# Mutating a nanobody against endoribonuclease L-PSP

The target is a Nitrobacteraceae protein annotated as endoribonuclease L-PSP, possibly a single domain of it. The site combines a loop, the helix that follows it and a patch of a second helix.

Target sequence: MSSQSAAAAGFSNAVEVRGPQRTLYIAGQVASFDDGRIPGNIEAQCHLIWDKIEKLLQDATMTLSDVVKTTVFLTSADDVDAFRRVRAQRLGDVKPASTLVVVSALVRPEFRVEIEAIASKAE

Starting nanobody: QVQLQESGGGLVQPGGSLRLSCAASGSLSRFIEMGWYRQAPGKQRELVAAIFRLGVTDYADSVKGRFTISRDNAKNTVYLQMNSLKPEDTAVYYCTATGRSDFRTYWGQGTQVTVSS

Folding the sequences together gives this model.
């Protein structure tokens, strides 16, 4: 996929970081609240995960604009368009390098999406 | 400190309607999600409906098509419009909000809804 096609799809084929950096490795986030509830709607799951990632970034004094890499696990190809629409809404012009795969299952059957991320910010 | 105050509960006949309101003690922008849970006697508390900060909603299967969650950000209030009520909807309804900064769920005191002939 060309760089122009990747940007239109909401990611970059590559992201280069140079110089001294702070790097945050964000474990895969799933769409559960602290009471164990999991939203049934795929877009709600995506939004909850982005809110969790934003919280982790804020705790490190970063924003979504600092995200350089994501890895996205879906349990159904039917959810790809919904995931991409929510990503565009949440990331805007931020275009991390991205892997998206469809897997047979996540650790709980109610999870339809999991996202891990790496963020990097100049010191 | 989050305070949530429910109102609008009461007694209604099957097929009737009620509108629940939940006033928050500050801006709704502080929450990733607000919603309604219910608990019938002898049963576990269950999600009824939720609305996320950016407007996405989620509903329990048992209420889809009958209940609508909405919010008025200017009034710091979330609503649950309950139509076509059934005896099975009888419960205490609790307003909830989940904080953006702490991911903790805050609960109101609850309001009784009774659907009976």
């Amino acid at each position: 996929m060309s760089s122009q096609s990747a940007a239109a799809a909401g990611f970059s084929n590559a992201v280069e970081v140079r110089g001294p950096q702070r790097t945050l490795y964000i474990a895969g986030q799933v769409a559960s609240f602290d009471d164990g509830r999991i939203p049934g709607n795929i877009e709600a799951q995506c939004h909850l995960i982005w809110d969790k990632i934003e919280k982790l970034l804020q705790d490190a004094t970063m924003t979504l604009s600092d995200v350089v890499k994501t890895t996205v696990f879906l349990t159904s190809a039917d959810d790809v368009d919904a995931f991409r629409r929510v990503r565009a809404q949440r990331l805007g012009d931020v275009k991390p390098a991205s892997t998206l795969v469809v897997v047979s299952a996540l650790v709980r059957p109610e999870f339809r999406v999991e996202i891990e991320a790496i963020a990097s910010k100049a010191e | 400190q989050v305070q949530l105050q429910e109102s609008g509960g009461g007694l209604v006949q099957p097929g009737g309607s009620l509108r629940l309101s939940c006033a928050a003690s500050g801006s709704l922008s502080r929450f990733i999600e607000m919603g309604w849970y219910r608990q019938a006697p002898g049963k576990q508390r269950e999600l009824v409906a939720a609305i996320f900060r950016l407007g996405v909603t989620d509903y329990a299967d048992s209420v889809k098509g009958r209940f609508t969650i909405s919010r008025d950000n200017a009034k710091n209030t979330v609503y649950l419009q309950m139509n076509s009520l059934k005896p099975e909807d009888t419960a205490v309804y609790y307003c909830t909000a989940t904080g953006r900064s702490d991911f903790r769920t805050y609960w109101g005191q609850g309001t009784q809804v009774t659907v009976s002939s």

Numbering is sequential along each chain, so it does not follow Kabat or IMGT. The loop covers target F33 to N41, the helical face runs from E43 to K55, and Q89 and R90 lie on the second helix. All structures and outcomes here are a model's predictions, plausible but never measured. Each mutant is compared with the parent sequence, meaning the best design so far.

## T57H

Binder T57, in CDR2, only grazes target N41. For T57H, the model expects binding to fall, and the parent stays. The mutant has no reliable placement, and such a faint original contact does not explain why.

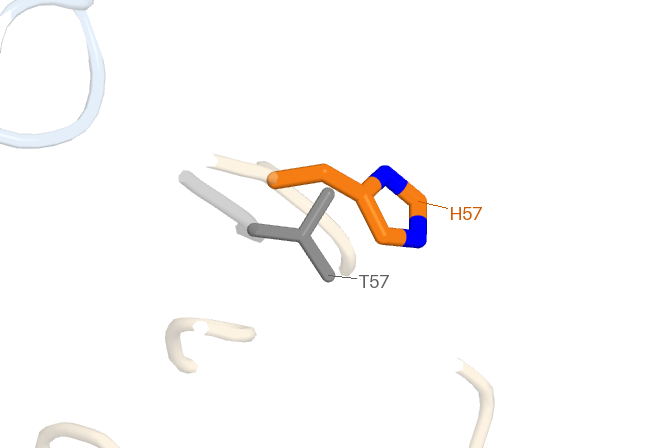
T57H has no target residue close enough to draw; in all close-ups the old side chain is gray, the new one orange and target residues blue. Dashes in these pictures mark polar contacts in a single prediction; the text counts only contacts that most of the models share.

## V56W

Binder V56, also in CDR2, rests against target E43 and A44. The predicted effect of V56W is strongly negative, so valine stays. The model cannot settle on a binding mode, probably because the indole is too bulky this close to the helix.

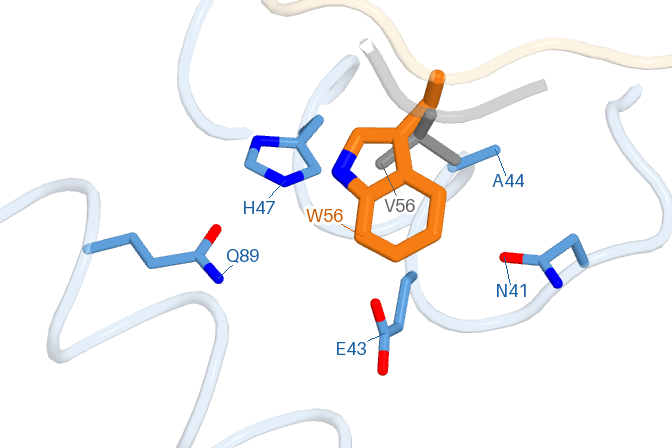
V56W beside target N41, E43, A44, H47 and Q89.

## V56E

Glutamate now replaces the valine that touches target E43 and A44. Under V56E, the modelled interface becomes much weaker, and the mutation is dropped. No dependable pose emerges. A longer, negatively charged side chain plausibly suits neither the tight space nor the acidic E43.

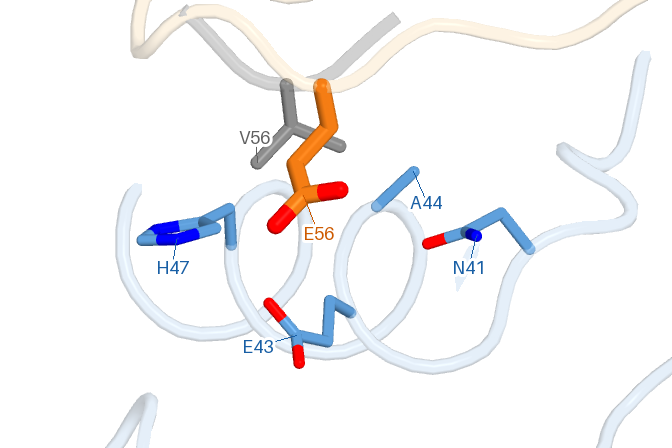
V56E beside target N41, E43, A44 and H47.

## V56T

Threonine swaps one methyl of that valine, still against target E43 and A44, for a hydroxyl. The predicted interaction gains strength, and V56T becomes the parent sequence. T56 keeps the packing and adds a hydrogen bond to target H47. The likely advantage is a polar group delivered within valine's branched shape.

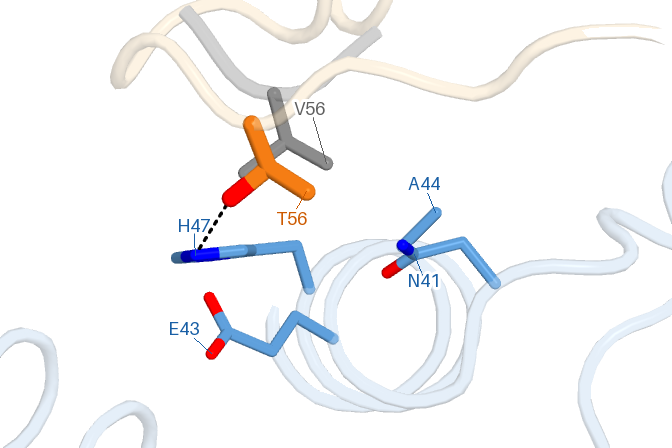
V56T with target N41, E43, A44 and H47.

## F52Y

Binder F52, in CDR2, sits among target F33, P39, A44 and L48. For F52Y, the model expects binding to fall sharply, so phenylalanine is kept. The mutant cannot be placed with confidence. This largely nonpolar pocket probably has neither room nor a partner for the added hydroxyl.

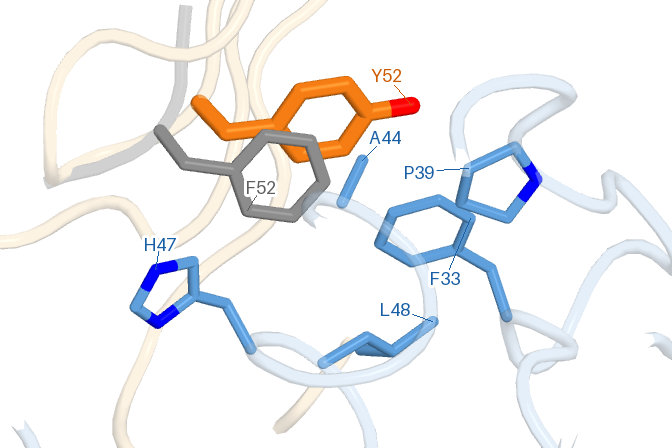
F52Y with target F33, P39, A44, H47 and L48.

## F103L

Binder F103, in CDR3, lies across target D51, K52 and K55. The computed effect of F103L is negative, and the parent is unchanged.

Leucine holds the lysines but leaves D51. Binder T105 gains a hydrogen bond to target D34, while CDR2 loses its T56 bond to target H47, L54 packing on target R90 and D58 packing on target N41. Leucine's short, forked shape may fit poorly enough to shift the nanobody.

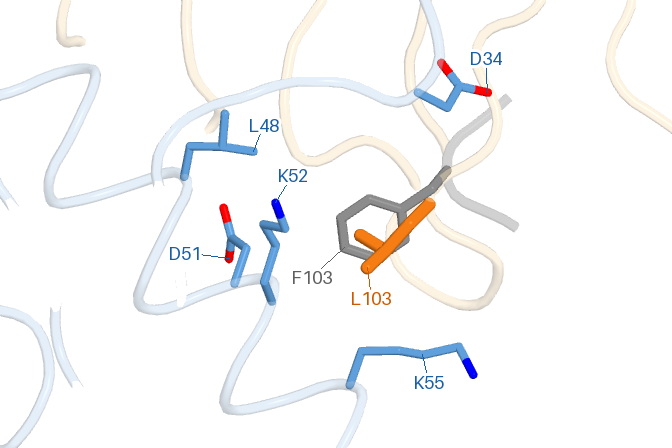
F103L with target D34, L48, D51, K52 and K55.

## F103E

This mutation puts an acid where the ring meets target D51, K52 and K55. Under F103E, the interface is predicted to become far weaker, so it is discarded. No convincing complex forms. Despite their positive tips, the lysines probably offer mainly their hydrocarbon stems here, and D51 could repel a glutamate.

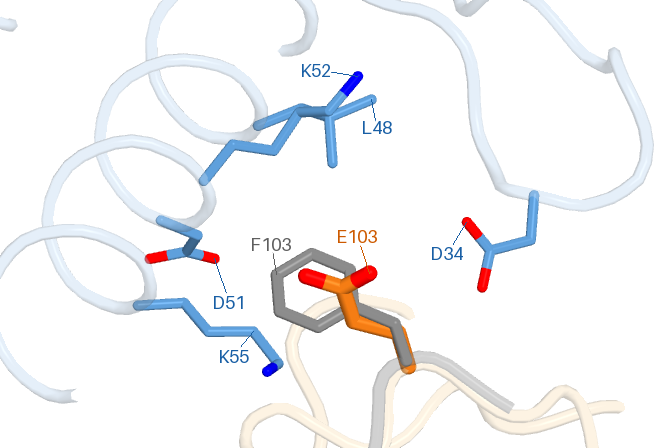
F103E with target D34, L48, D51, K52 and K55.

## L54F

Binder L54, in CDR2, contacts target H47, Q89 and R90. The modelled interaction of L54F loses strength against the parent, which is retained. The ring reaches the same residues, but binder T56 loses its hydrogen bond to target H47 and binder D58 lets go of target N41. The extra bulk seems to displace the rest of CDR2.

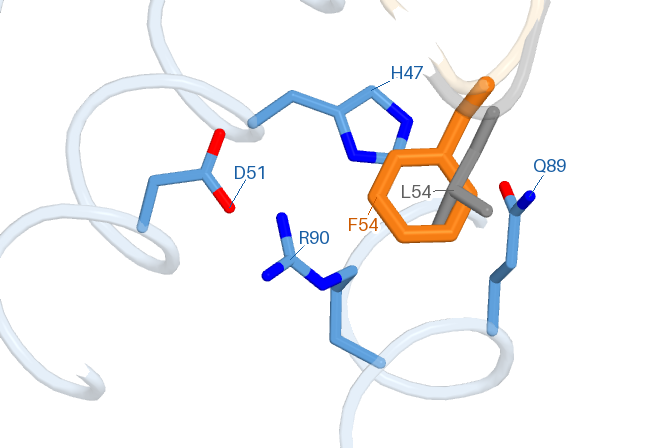
L54F with target H47, D51, Q89 and R90.

## E33Q

Binder E33, in CDR1, leans on target F33 and forms a salt bridge with target R37. For E33Q, the model expects binding to hold, and the parent stays. Glutamine keeps the F33 contact without the salt bridge, and binder D58 slips off target P39. The charge pair apparently adds little in this background.

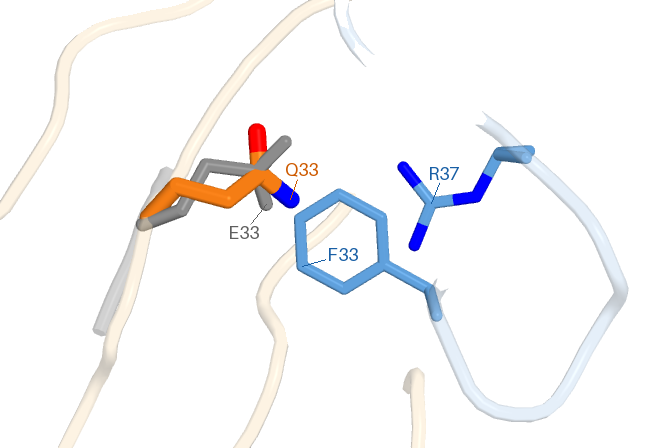
E33Q with target F33 and R37.

## D58S

Binder D58, in CDR2, lies along target P39, G40 and N41 and hydrogen bonds to the backbone of the latter two. The predicted effect of D58S is strongly negative, so aspartate remains. The mutant has no trustworthy pose. Serine likely lacks the reach and the carboxylate needed to grip this loop.

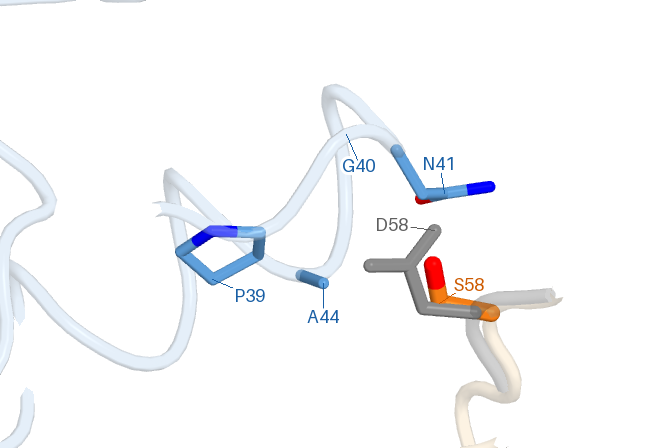
D58S, laid onto the parent's pose, with target P39, G40, N41 and A44.

## S101L

Binder S101, in CDR3, just brushes target K55. Under S101L, the computed interface becomes weaker, and serine is kept. Leucine does pack against K55, and binder F103 reaches target L48, but binder D58 loses target P39 and its bond to the N41 backbone. Extra contact on the helix may come at the loop's expense.

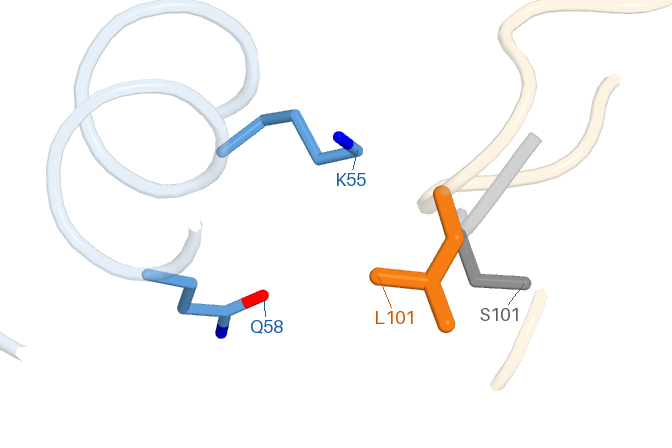
S101L with target K55 and Q58.

## T56S

Binder T56 packs against target E43 and A44 and hydrogen bonds to H47. The predicted interaction of T56S loses a great deal of strength, so threonine stays. The model finds no firm placement. Serine has the hydroxyl but no methyl, and valine works without a hydroxyl, so the branched shape appears to matter most.

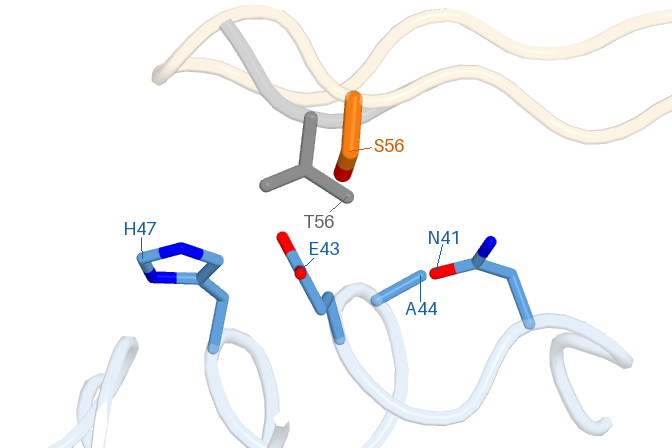
T56S with target N41, E43, A44 and H47.

## I32V

Binder I32, in CDR1, touches target D51. For I32V, the model expects binding to stay about level, and the parent is unchanged. Valine makes the same contact, suggesting that isoleucine's extra carbon contributes little.

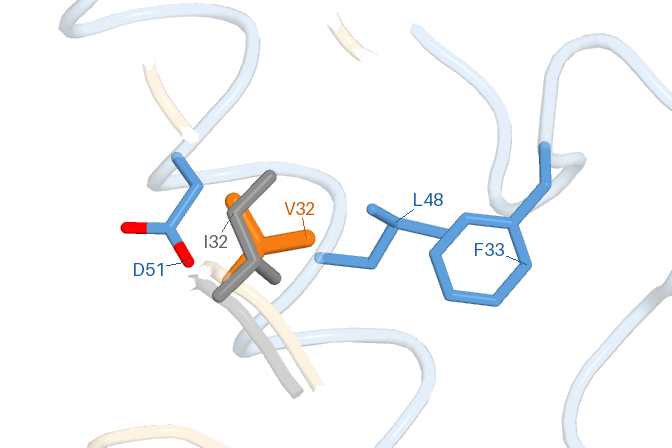
I32V with target F33, L48 and D51.

## F103M

Methionine replaces the CDR3 ring lying on target D51, K52 and K55. The modelled effect of F103M is positive, and it joins V56T in the parent sequence.

M103 packs against the lysines, and binder F52 gains contact with target H47. Leucine also keeps the lysines and leaves D51, so those contacts alone cannot explain the difference. A flexible, unbranched chain may follow the lysine stems without disturbing CDR2.

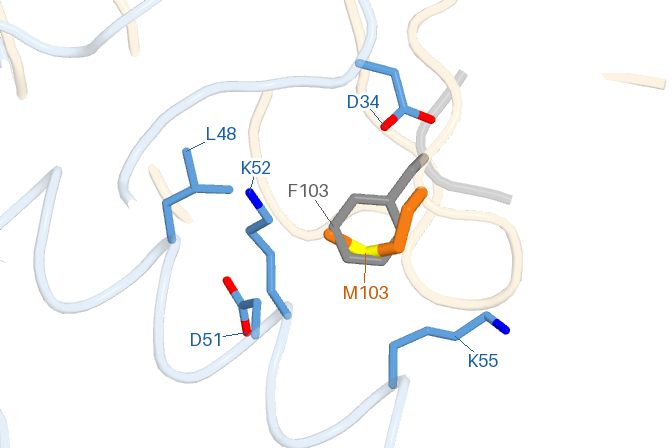
F103M with target D34, L48, D51, K52 and K55.

## T56S on the F103M background

Binder T56 now packs against target H47 as well as E43 and A44, and still hydrogen bonds to H47. Under T56S, the predicted interface again becomes much weaker, and threonine is retained. The pose is once more uncertain, so the apparent need for a branched side chain survives the change in CDR3.

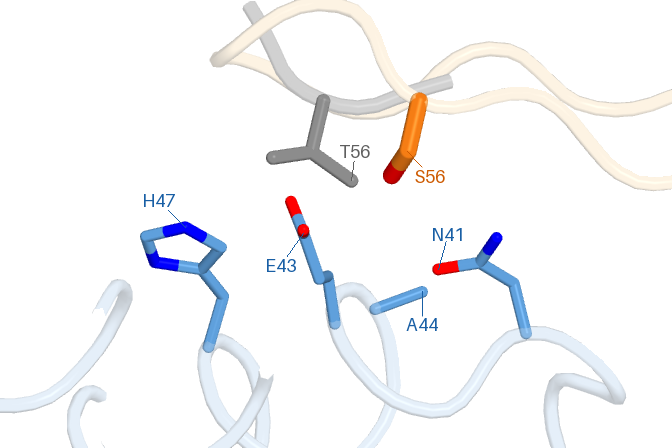
T56S in the M103 background, with target N41, E43, A44 and H47.

## T105R

Binder T105, in CDR3, hydrogen bonds to target R37. The computed interaction of T105R gains greatly in strength, making it the new parent sequence.

R105 packs against target D35 and forms a salt bridge with it, though it also sits near the like-charged target R37. That target arginine gains a salt bridge to binder D58 and packing from framework L47, while losing its hydrogen bond to framework Y37. Binder I32 picks up target F33, and binder D58 releases target N41. The new charge pairs probably outweigh the repulsion and the lost contacts.

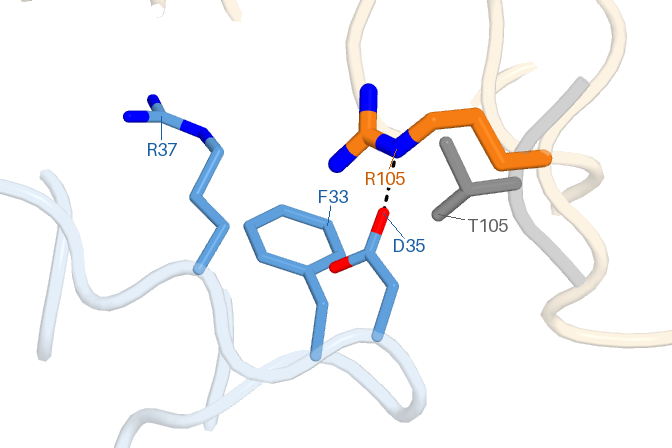
T105R with target F33, D35 and R37.

## L54Y

In this parent, binder L54 touches target H47 and Q89. For L54Y, the model expects binding to drop steeply, so leucine stays.

Tyrosine keeps those contacts and adds packing and a hydrogen bond to target R90, while binder Y37 regains its bond to target R37. However, binder F52 loses target L48, binder T57 loses its backbone bond to target N41, and binder R105 no longer packs on target D35. As with phenylalanine, a ring here seems to unseat contacts elsewhere.

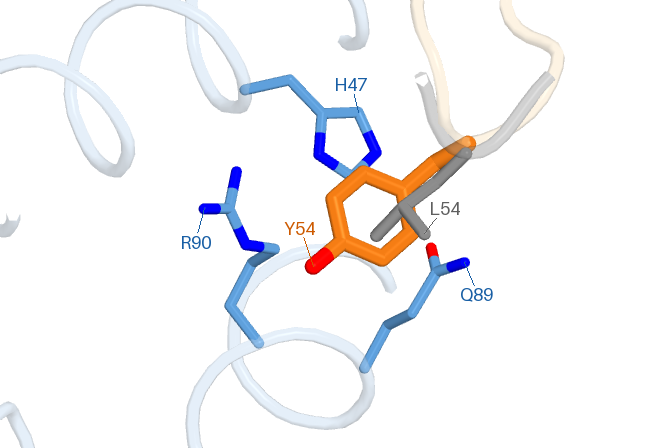
L54Y with target H47, Q89 and R90.

## F52V

Binder F52 now contacts target F33, P39, A44, H47 and L48. The predicted effect of F52V is strongly negative, and the parent stands. Valine reaches only A44 and H47, and the hydrogen bond to target N41 passes from binder T57 to binder D58. Valine likely underfills a pocket that tyrosine overfills or makes too polar.

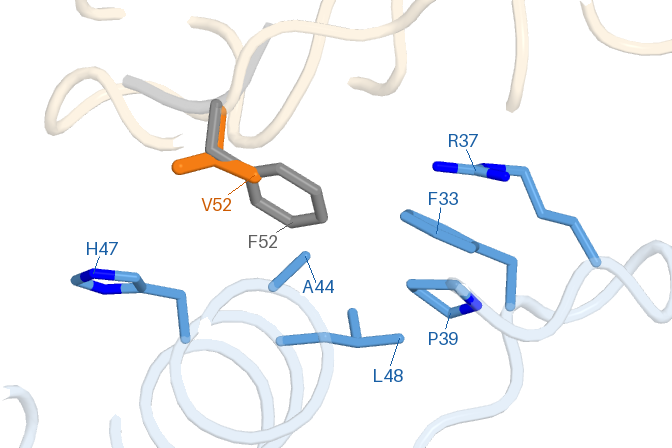
F52V with target F33, R37, P39, A44, H47 and L48.

## The resulting design

The best design is V56T/F103M/T105R. It is predicted to bind far better than the starting nanobody, and its interface is modelled with confidence.

Final sequence: QVQLQESGGGLVQPGGSLRLSCAASGSLSRFIEMGWYRQAPGKQRELVAAIFRLGTTDYADSVKGRFTISRDNAKNTVYLQMNSLKPEDTAVYYCTATGRSDMRRYWGQGTQVTVSS

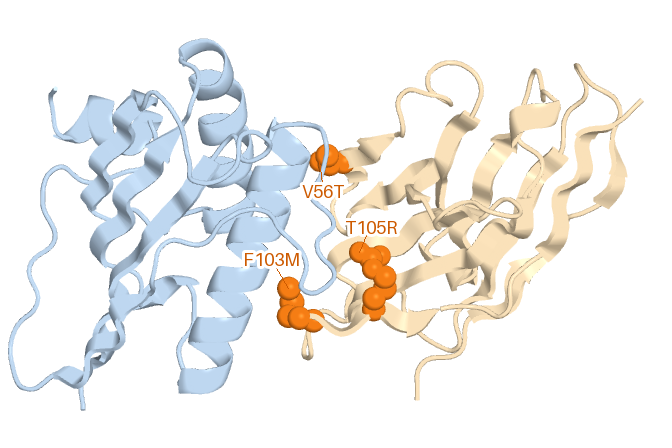
The whole final complex, with the target pale blue, the binder pale orange and side chains that differ from the start as orange spheres.

## What this target wants from a binder

In CDR2, the predictions favor phenylalanine at binder position 52, filling the pocket between the target's loop and helix. Position 56 wants a small, branched side chain against target E43 and A44, preferably threonine, although its hydrogen bond to H47 is absent from the final model. Aspartate suits position 58, where it holds the target G40 backbone and pairs with target R37. Leucine is preferred to aromatics at 54, and threonine to histidine at 57.

In CDR3, the predictions favor flexible, nonpolar methionine at 103 against target K52 and K55, and arginine at 105 to reach target D35. Binder R53 and R100 form salt bridges with target D51 and E54 respectively, but their importance is untested. CDR1 looks more forgiving, tolerating valine at 32 and glutamine at 33.

The model argues against tyrosine or valine at binder position 52, bulk, acid or serine at 56, serine at 58, leucine at 101, and leucine or glutamate at 103. Be wary of any local gain that costs contacts elsewhere: L54Y and S101L both touch more of the target at the mutated position, yet both are predicted to bind less well.